Biochemist: This site mixes two kinds of chemistry. Greasy target residues such as Val6, Ile8, Leu16 and Phe38 want to be buried, while charged ones beside them, Lys10, Glu17, Asp21 and Glu39, need partners if they are to be covered. How does one antibody satisfy both? The target is a RelE/ParE family toxin from a toxin-antitoxin system, from Cytophagia, and the binder is an antibody Fv. I mark binder residues H: for heavy and L: for light; residues without a prefix belong to the target. Numbering runs sequentially along each chain.

Target toxin: MNSYQVVILKEAAVDLESSIDWYEQQKIGLGLNFLLEFEGIADWLGHNPFLCQESFLFIRKALFPNYPYSIFYAVDEIGFRAEIIAVLHQRINPDEIKKRINFL

Starting antibody, our first reference: VH: EVQLVESGGGLVQPGGSLRLSCAASGFTFSNYYMHWVRQAPGKGLEWVASILSGRGSISYADSVKGRFTISADTSKNTAYLQMNSLRAEDTAVYYCARELGELTGYGQFAYWGQGTLVTVSS VL: DIQMTQSPSSLSASVGDRVTITCRASQSSYISFAWYQQKPGKAPKLLIYSFRKLQSGVPSRFSGSRSGTDFTLTISSLQPEDFATYYCQQARSYPYTFGQGTKVEIK

Folding the sequences together gives this model.
Amino acid sequence: MNSYQVVILKEAAVDLESSIDWYEQQKIGLGLNFLLEFEGIADWLGHNPFLCQESFLFIRKALFPNYPYSIFYAVDEIGFRAEIIAVLHQRINPDEIKKRINFL
Amino acid sequence: EVQLVESGGGLVQPGGSLRLSCAASGFTFSNYYMHWVRQAPGKGLEWVASILSGRGSISYADSVKGRFTISADTSKNTAYLQMNSLRAEDTAVYYCARELGELTGYGQFAYWGQGTLVTVSS
Amino acid sequence: DIQMTQSPSSLSASVGDRVTITCRASQSSYISFAWYQQKPGKAPKLLIYSFRKLQSGVPSRFSGSRSGTDFTLTISSLQPEDFATYYCQQARSYPYTFGQGTKVEIK
């Protein structure tokens, strides 16, 4: 099975940093647990880029098992990469994803 | 083996222009952000600009915004820095850099070229 | 912008010494924080990334840690090849910013 390279786009990196910071402020160590789940999901996506259902157009959505957050990503089949576009709380307005797509 | 080779540095008068190149090899160029980082003589490091070729956003430091343009030619595995309206404070060694390939390695520069010196002087 | 205040600006040490360099971020930076070593006439070399992870090929005497907004680089037993200038760097947000450097000199 071909492994796809997982790439985090800059806006998604900002999302990740902000989410980790927020959880660490709630409880010491919680931000680290969030990061570890993110890394596990990202590794899984690199091996299984097409298994998550498309959410909007070509954007796929992976859920965190233990946090109310989702990873939004697109697959570039020609380049063999999964591009993480956003890491957002599930209550966030979908328009935020649409804005990022318009800049891709 | 990852390799980055800068070229195009030299002596230029204030207000002049210069184009730097960073020839890359040993990795899939379009998958990584490429960066320019400069170091004035005897000074510390300053990030200048970033690009993800073909797909990514471009970002600039405020000190160069409007004067410098980062670009890339994916078919040649080469990043460029077009520097216009050069000033004395732009005098520095200019490095191109590639960030880590690990997911949380964004913005952290594992690979550097040898640097190319730009001198802006009358 | 996140400002990096690095201390000390220079230090003198002997081979075998434990050396500690501290960098304070003006804002939190949870994971994207790096330490670099630079020798005269050379490009910087990445030592530590994600504030605690050792870059491939870097000796285990180097380590990184964080307490709040304070980041620390430790060299457990200084070697002759470790005399250099060290820089911290944040990559949480643009612009990416570096500390002003710490020069480690032979005593």

Structural biologist: One caution applies throughout: the structures and the verdicts alike are a model's opinion of the interface, and nothing here is a laboratory measurement. In the starting model, H:Leu103 sits among Val6, Ile8, Phe38 and Ala42, L:Ile31 covers Leu16, Ile20 and Leu35, and L:Arg92 forms a salt bridge with Asp21.

Biochemist: Take the third heavy-chain loop first. Does the edit H: leucine 103 to isoleucine hurt the binder's binding?

Structural biologist: No, it is predicted to help, and by a large margin, so this mutant becomes the reference. H:Ile103 keeps the contacts with Val6, Ile8, Phe38 and Ala42 and adds Val7. H:Tyr33 also gains packing against Lys10. The two side chains are equally greasy and the same size, so the likely benefit is a better fit of shape.

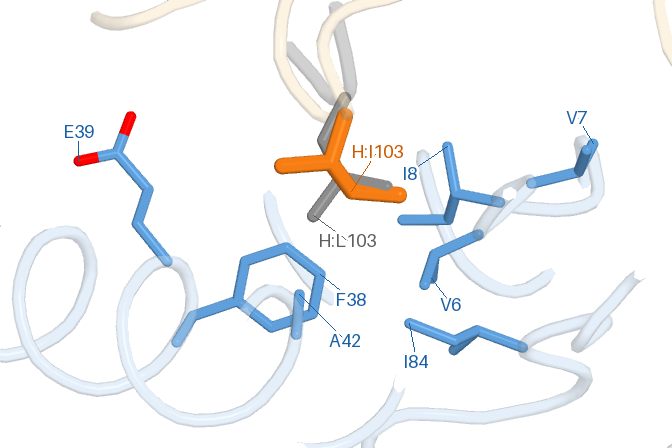
Close-up of H: leucine 103 to isoleucine, with the old side chain in gray, the new one in orange, and target residues including Val6, Val7, Ile8, Phe38 and Ala42 in blue. Each close-up shows one of several predicted models, with close polar atoms joined by dashes; the discussion ignores those that don't recur across predictions.

Biochemist: Now three edits together: H: isoleucine 103 to tryptophan, L: isoleucine 31 to phenylalanine and L: arginine 92 to asparagine. Should this mutant bind worse than the reference?

Structural biologist: Yes, far worse by prediction, and the reference stays. The model finds no placement for the mutant that it trusts, so there are no new contacts to read. In the reference, H:Ile103 fills the greasy patch, L:Ile31 covers Leu16 and its neighbours, and L:Arg92 pairs with Asp21. Changing all three at once leaves the blame unassigned.

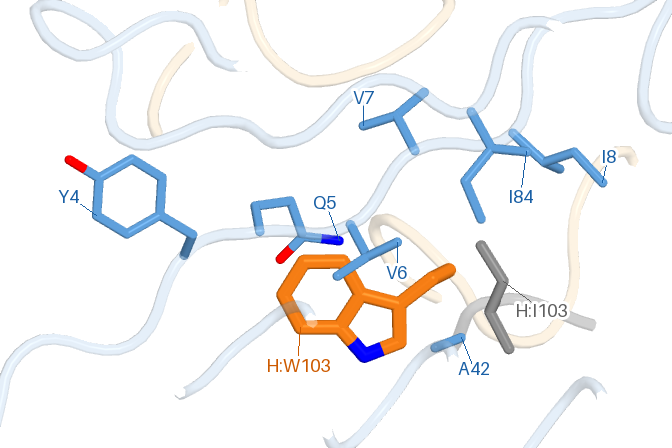
Close-up of H: isoleucine 103 to tryptophan, the variant laid onto the earlier design's pose, with target residues including Val6, Val7, Ile8 and Ala42.

Biochemist: State whether L: isoleucine 31 to threonine, in the first light-chain loop, is favourable or unfavourable for binding.

Structural biologist: Unfavourable, strongly so in the prediction; the reference is unchanged. L:Ile31 packs against Leu16, Glu17, Ile20 and Leu35, and with threonine the model loses confidence in the whole arrangement. Threonine is more polar, which probably suits this mostly greasy surface poorly.

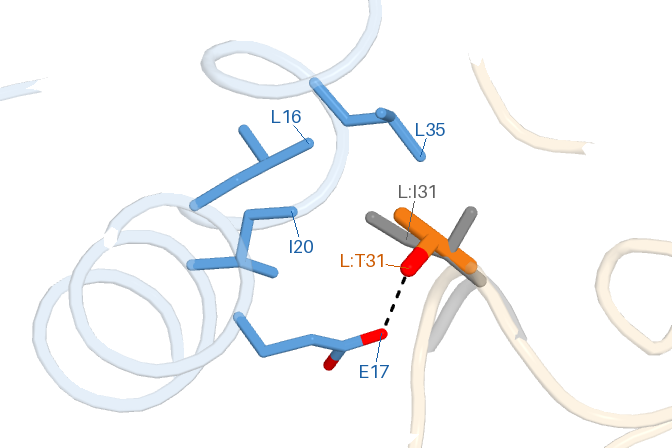
Close-up of L: isoleucine 31 to threonine, with target residues Leu16, Glu17, Ile20 and Leu35.

Biochemist: Another trio, all heavy chain: H: asparagine 31 to tryptophan, H: isoleucine 103 to tryptophan and H: threonine 104 to serine. Does it hurt binding?

Structural biologist: No, the mutant is predicted to bind better, and it becomes the new reference. H:Trp103 holds every contact isoleucine had, adds Leu16 and Glu39, and its backbone hydrogen-bonds to the backbone of Val6. H:Trp31 packs on Gly79 and Arg81 where asparagine had hydrogen-bonded to Arg81, while H:Ser104 loses the touch threonine had on Glu39. The antibody also shifts: H:Ser57 and H:Ser59 now hydrogen-bond to Lys10, but H:Tyr106 and L:Ser32 give up side-chain hydrogen bonds to Glu17. The larger aromatic surface at 103 is a plausible contributor, though the trio can't be divided into shares.

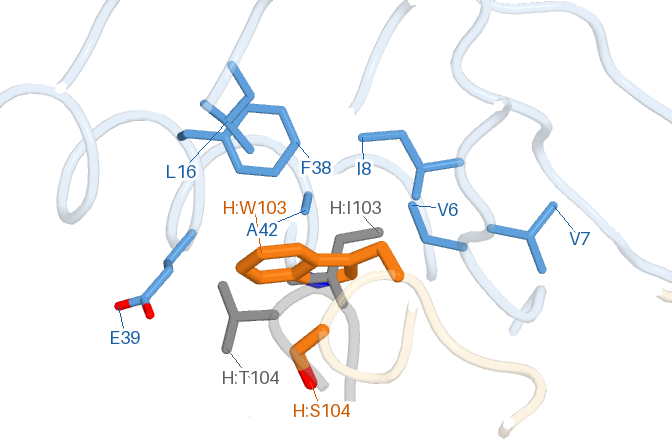
Close-up of H: isoleucine 103 to tryptophan and H: threonine 104 to serine, with target residues including Val6, Ile8, Leu16, Phe38 and Glu39.

Biochemist: We are deciding which designs to keep. Should L: arginine 92 to asparagine, made alone, bind the target worse than the reference?

Structural biologist: Yes, far worse by prediction, so the reference holds. L:Arg92, in the third light-chain loop, packs on Glu17 and Asp21 and forms a salt bridge with Asp21. Asparagine carries no charge and can't replace that bridge, which is probably why the model no longer settles on a credible complex.

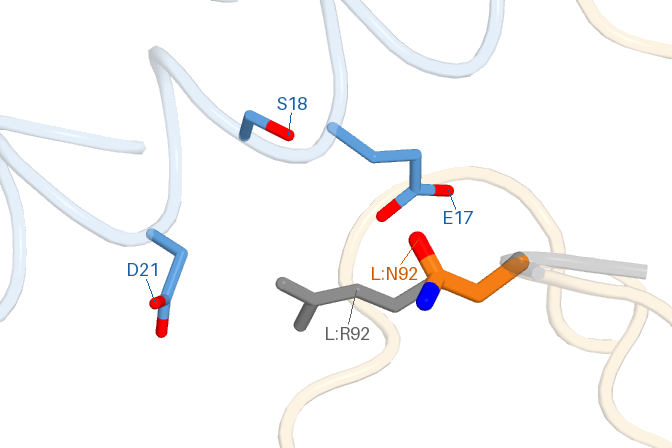
Close-up of L: arginine 92 to asparagine, with target residues Glu17, Ser18 and Asp21.

Biochemist: Is H: serine 59 to proline, in the second heavy-chain loop, favourable or unfavourable?

Structural biologist: Unfavourable, though the predicted loss is moderate rather than drastic. The reference stays. H:Ser59 hydrogen-bonds to Lys10, and proline's side chain has no polar group to do so. The neighbouring H:Ser57 loses its hydrogen bond to Lys10 as well, H:Arg55 comes away from Leu9, and L:Tyr30 no longer hydrogen-bonds to Asp21.

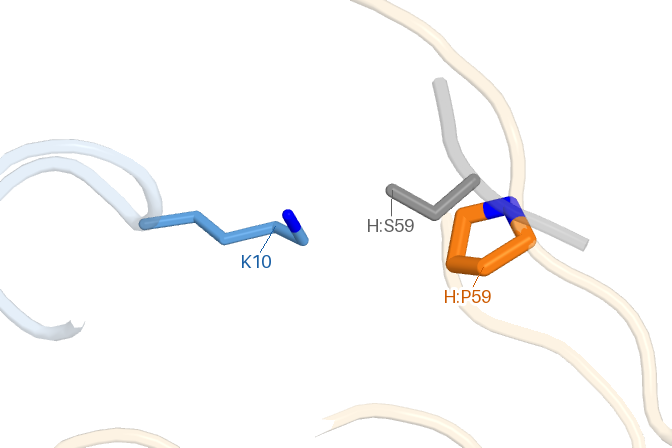
Close-up of H: serine 59 to proline, with target residue Lys10.

Biochemist: Consider H: tryptophan 31 to arginine, H: tryptophan 103 to phenylalanine and L: isoleucine 31 to threonine in one mutant. Does it hurt binding?

Structural biologist: Yes, the predicted loss is large, and the reference is kept. Again no reliable pose emerges. The edits touch the packing on Gly79 and Arg81, the broad contact of H:Trp103, and L:Ile31's hold on Leu16, Glu17 and Leu35. The threonine edit alone was already predicted to be very damaging in the earlier reference, so it may be enough to explain this. The arginine and phenylalanine edits remain unjudged.

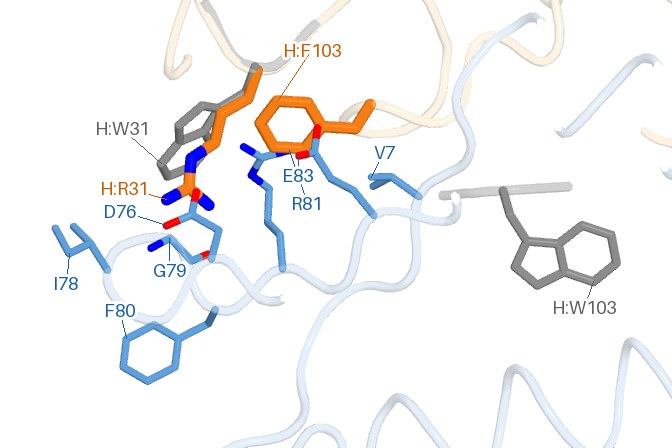
Close-up of H: tryptophan 103 to phenylalanine and H: tryptophan 31 to arginine, the variant laid onto the earlier design's pose, with target residues including Val7, Asp76, Gly79 and Arg81.

Biochemist: And H: tryptophan 31 to asparagine, H: tryptophan 103 to tyrosine and L: tyrosine 30 to valine together: worse than the reference, or not?

Structural biologist: Worse, and by a wide predicted margin; we keep the reference. Its L:Tyr30 packs on Ile20, Asp21 and Leu32 and hydrogen-bonds to Asp21, and valine has no hydroxyl to do the same. Tyrosine at 103 is smaller than tryptophan, and asparagine at 31 restores the starting residue. The mutant yields no trustworthy pose, so which change matters most stays open.

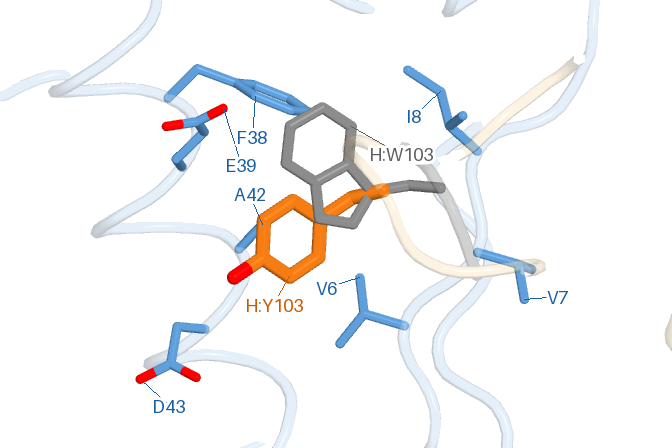
Close-up of H: tryptophan 103 to tyrosine, with target residues including Val6, Val7, Ile8, Phe38 and Glu39.

Biochemist: Back to light-chain 92. State whether L: arginine 92 to histidine is favourable for binding.

Structural biologist: It is unfavourable, with a large predicted loss, and the reference stands. This time there are contacts to compare. L:His92 hydrogen-bonds to Glu17 and Asp21 and still packs on Glu17, but the salt bridge with Asp21 is gone. Histidine is usually mostly neutral, so it is likely a weaker partner for these acids. Farther away, H:Ser57 and H:Ser59 both lose Lys10.

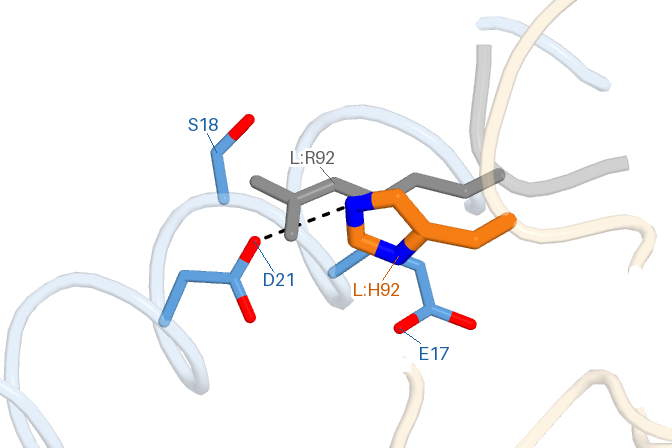
Close-up of L: arginine 92 to histidine, with target residues Glu17, Ser18 and Asp21.

Biochemist: Next, H: isoleucine 58 to threonine, H: tryptophan 103 to leucine and L: isoleucine 31 to leucine. Does this combination hurt the binder?

Structural biologist: Yes, severely, according to the prediction, so nothing is carried forward. H:Leu103 reaches only Ile8 and Phe38, a small part of what tryptophan covered, as expected for a smaller side chain. H:Thr58 loses the backbone hydrogen bond to Lys10, and H:Tyr33, H:Ser57 and H:Ser59 lose theirs to the same lysine. L:Leu31 still packs on Leu16 and Glu17 and adds Ala13, but drops Leu35. The edits can't be ranked against one another.

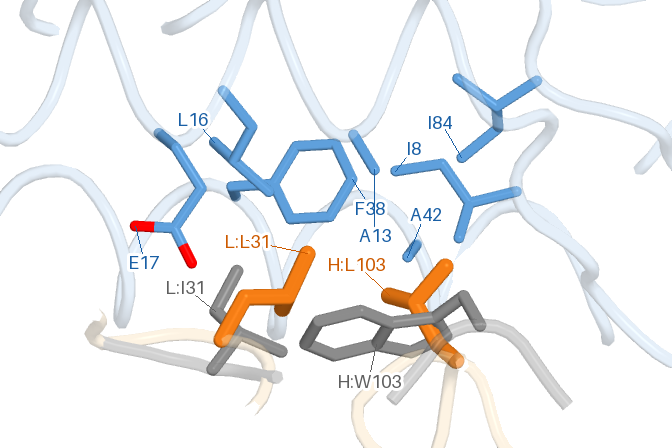
Close-up of H: tryptophan 103 to leucine and L: isoleucine 31 to leucine, with target residues including Ile8, Ala13, Leu16, Glu17 and Phe38.

Biochemist: Should the H: glycine 101 to phenylalanine mutant bind worse than the reference?

Structural biologist: Yes, worse by prediction, though not among the heaviest losses. The reference remains. H:Gly101 makes only slight contact with Gln5, Val6 and Val7. Phenylalanine packs on Gln5, yet H:Tyr106 loses its packing on Lys10. The extra bulk may disturb the loop, but the contacts explain the result only in part.

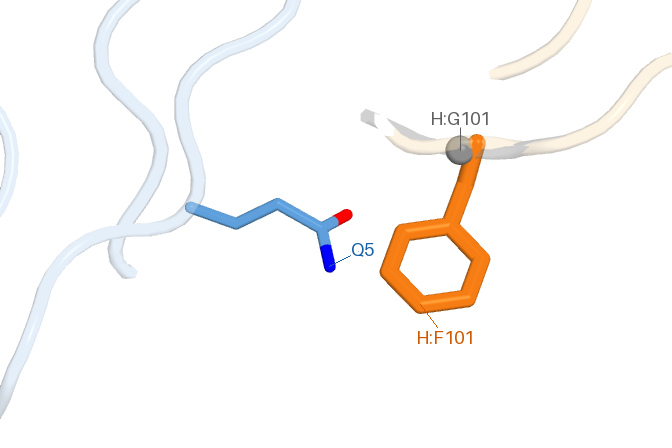
Close-up of H: glycine 101 to phenylalanine, with target residue Gln5.

Biochemist: Does L: isoleucine 31 to asparagine, as a single edit, hurt binding?

Structural biologist: Yes, the prediction is far worse, and the reference is retained. Isoleucine packs on Leu16, Glu17 and Leu35, while its backbone hydrogen-bonds to Glu17. With asparagine the model has no dependable complex to offer. A strongly polar side chain is probably a poor match for the two leucines.

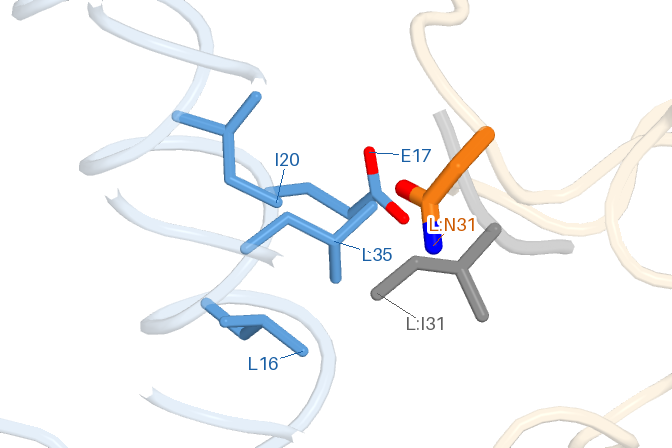
Close-up of L: isoleucine 31 to asparagine, with target residues Leu16, Glu17, Ile20 and Leu35.

Biochemist: Now H: tryptophan 31 to glutamine, H: serine 59 to tryptophan and L: arginine 92 to lysine. Favourable or unfavourable?

Structural biologist: Unfavourable, with a large predicted loss; the reference does not change. Some contacts look respectable: L:Lys92 keeps the salt bridge with Asp21, H:Gln31 hydrogen-bonds to Asp76 and packs on Arg81, and H:Trp59 packs on Lys10. Against that, the hydrogen bonds from H:Ser59 and H:Ser57 to Lys10 disappear, as does L:Tyr30's contact with Asp21. These losses don't clearly account for so large a drop, and no single edit can be blamed.

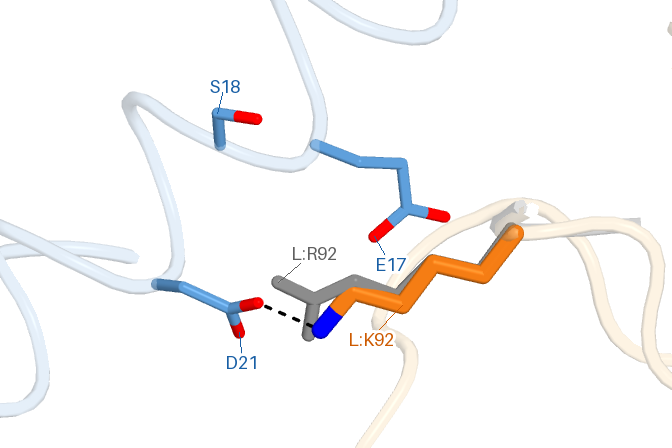
Close-up of L: arginine 92 to lysine, with target residues Glu17, Ser18 and Asp21.

Biochemist: L:Ser32 lies next to an acid, Glu17. Is L: serine 32 to lysine worse than the reference, better, or about the same?

Structural biologist: Far worse, by prediction, so serine stays in the reference. Its contact there is a hydrogen bond from its backbone to Glu17. Opposite charge alone evidently doesn't make lysine acceptable to the model, which gives no pose worth trusting. Lysine is much longer than serine, so crowding is a possible cause, but the contacts can't confirm it.

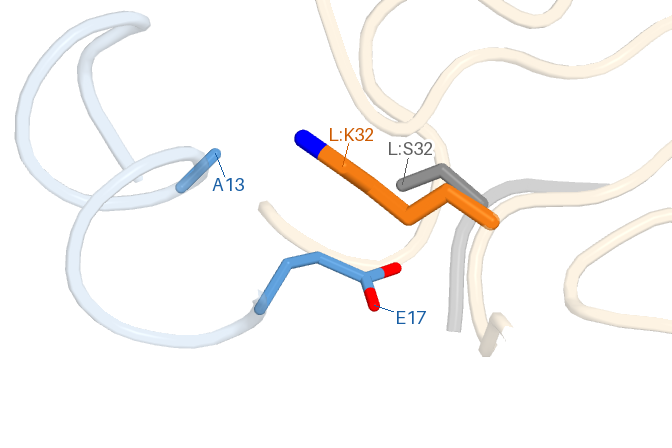
Close-up of L: serine 32 to lysine, the variant laid onto the earlier design's pose, with target residues Ala13 and Glu17.

Biochemist: Does H: glycine 56 to aspartate change the binder's binding?

Structural biologist: No, binding is predicted to be essentially unchanged, and the reference is kept. Both glycine and aspartate make only marginal contact with Asn102, which fits a neutral result. H:Tyr106 gains a hydrogen bond to Glu17 and loses its packing on Lys10.

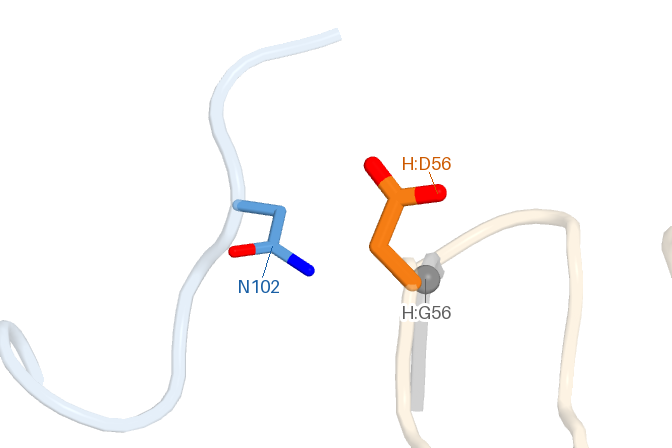
Close-up of H: glycine 56 to aspartate, with target residue Asn102.

Biochemist: Then H:Tyr106 itself. State whether H: tyrosine 106 to aspartate is favourable or unfavourable.

Structural biologist: Unfavourable, and strongly so in the prediction; the reference survives. Tyrosine packs on Ile8, Lys10 and Ala13. Aspartate swaps that aromatic surface for a small, charged group, a likely mismatch with Ile8 and Ala13, and the modelled complex is no longer credible.

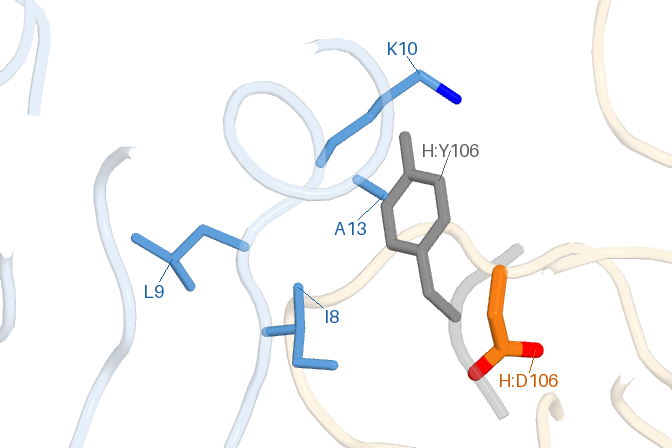
Close-up of H: tyrosine 106 to aspartate, with target residues Ile8, Leu9, Lys10 and Ala13.

Biochemist: Should a mutant carrying H: arginine 55 to threonine, H: glycine 101 to threonine and L: serine 32 to lysine bind worse than the reference?

Structural biologist: Yes, much worse by prediction, and the reference stays as it is. H:Arg55 packs on Leu9 and forms a salt bridge with Glu83, which uncharged threonine can't make. But the lysine edit alone was predicted to be just as serious a problem, so the other two can't be judged here. No reliable pose is available.

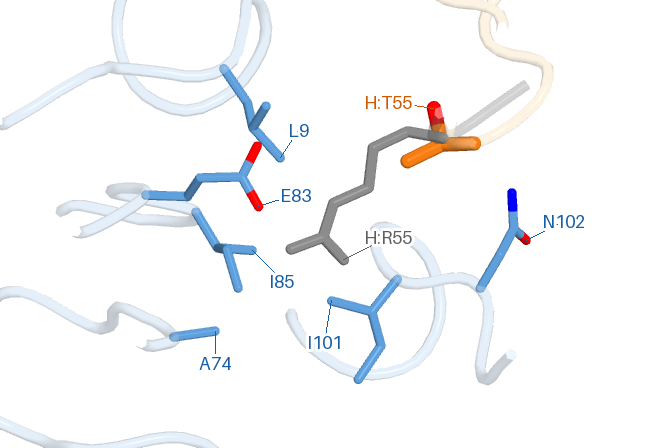
Close-up of H: arginine 55 to threonine, the variant laid onto the earlier design's pose, with target residues including Leu9, Glu83 and Asn102.

Biochemist: Does L: isoleucine 31 to phenylalanine, made alone, hurt binding?

Structural biologist: No, it is predicted to help, a plain gain, and this mutant becomes the reference. L:Phe31 packs on Ala13, Leu16 and Glu17 and keeps the backbone hydrogen bond to Glu17. It gives up Leu35, which H:Trp103 now covers. L:Ser32 gains a side-chain hydrogen bond to Glu17, and L:Lys53 a salt bridge with Glu39. Phenylalanine is larger and still greasy, which probably suits this patch.

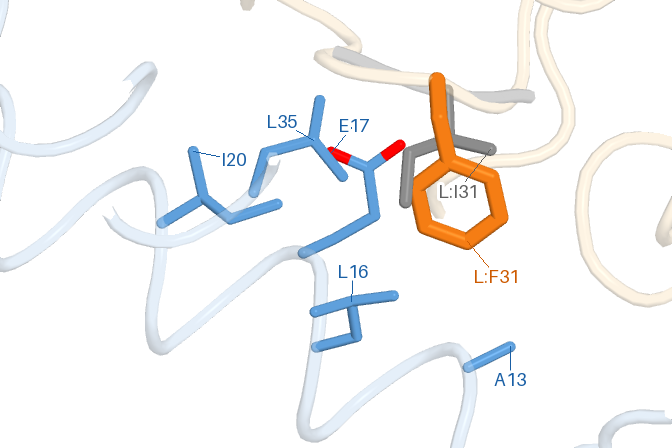
Close-up of L: isoleucine 31 to phenylalanine, with target residues Ala13, Leu16, Glu17, Ile20 and Leu35.

Biochemist: So which design finishes as the overall best?

Structural biologist: That last mutant, predicted to bind far better than the starting antibody. It differs from the start by tryptophan at H:31 and H:103, serine at H:104 and phenylalanine at L:31.

Final antibody: VH: EVQLVESGGGLVQPGGSLRLSCAASGFTFSWYYMHWVRQAPGKGLEWVASILSGRGSISYADSVKGRFTISADTSKNTAYLQMNSLRAEDTAVYYCARELGEWSGYGQFAYWGQGTLVTVSS VL: DIQMTQSPSSLSASVGDRVTITCRASQSSYFSFAWYQQKPGKAPKLLIYSFRKLQSGVPSRFSGSRSGTDFTLTISSLQPEDFATYYCQQARSYPYTFGQGTKVEIK

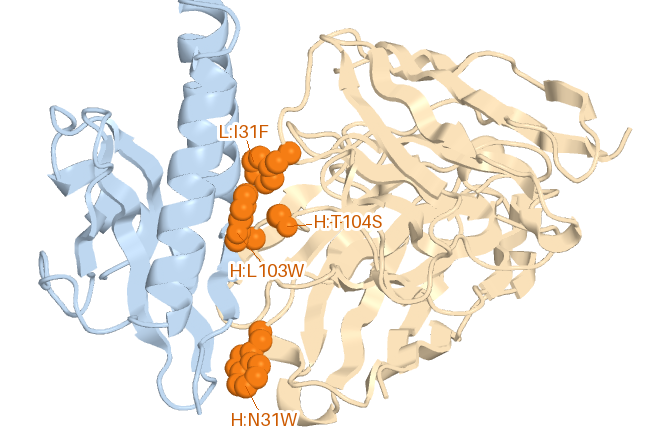
The whole final complex, with the target in pale blue, the binder in pale orange, and the side chains that differ from the start as orange spheres.

Biochemist: What, then, does this target want from a binder?

Structural biologist: The predictions favor a large greasy side chain at H:103, over Val6, Val7, Ile8 and Phe38. Isoleucine beats leucine there on its own; tryptophan looks better still, but it arrived with two other edits. At L:31, facing Leu16, they favor phenylalanine over isoleucine and warn against threonine and asparagine. Leucine was seen only in a failing trio.

Biochemist: And the charged residues around that patch?

Structural biologist: At L:92 they favor arginine, paired with Asp21. Asparagine and histidine each fail alone, and lysine is unresolved. Lys10 is best served by small polar serine at H:59, where proline costs binding, with H:Ser57 beside it. H:106 should stay tyrosine rather than become aspartate. L:32 should stay serine, since lysine does badly even beside Glu17. H:101 prefers glycine to phenylalanine, while H:56 tolerates aspartate. H:Arg55 with Glu83 and L:Lys53 with Glu39 look worth keeping, but neither has been tested alone. In short, the models favor filling the greasy patch with large nonpolar groups, matching the acids with well-placed positive charge, and avoiding polar swaps at its center.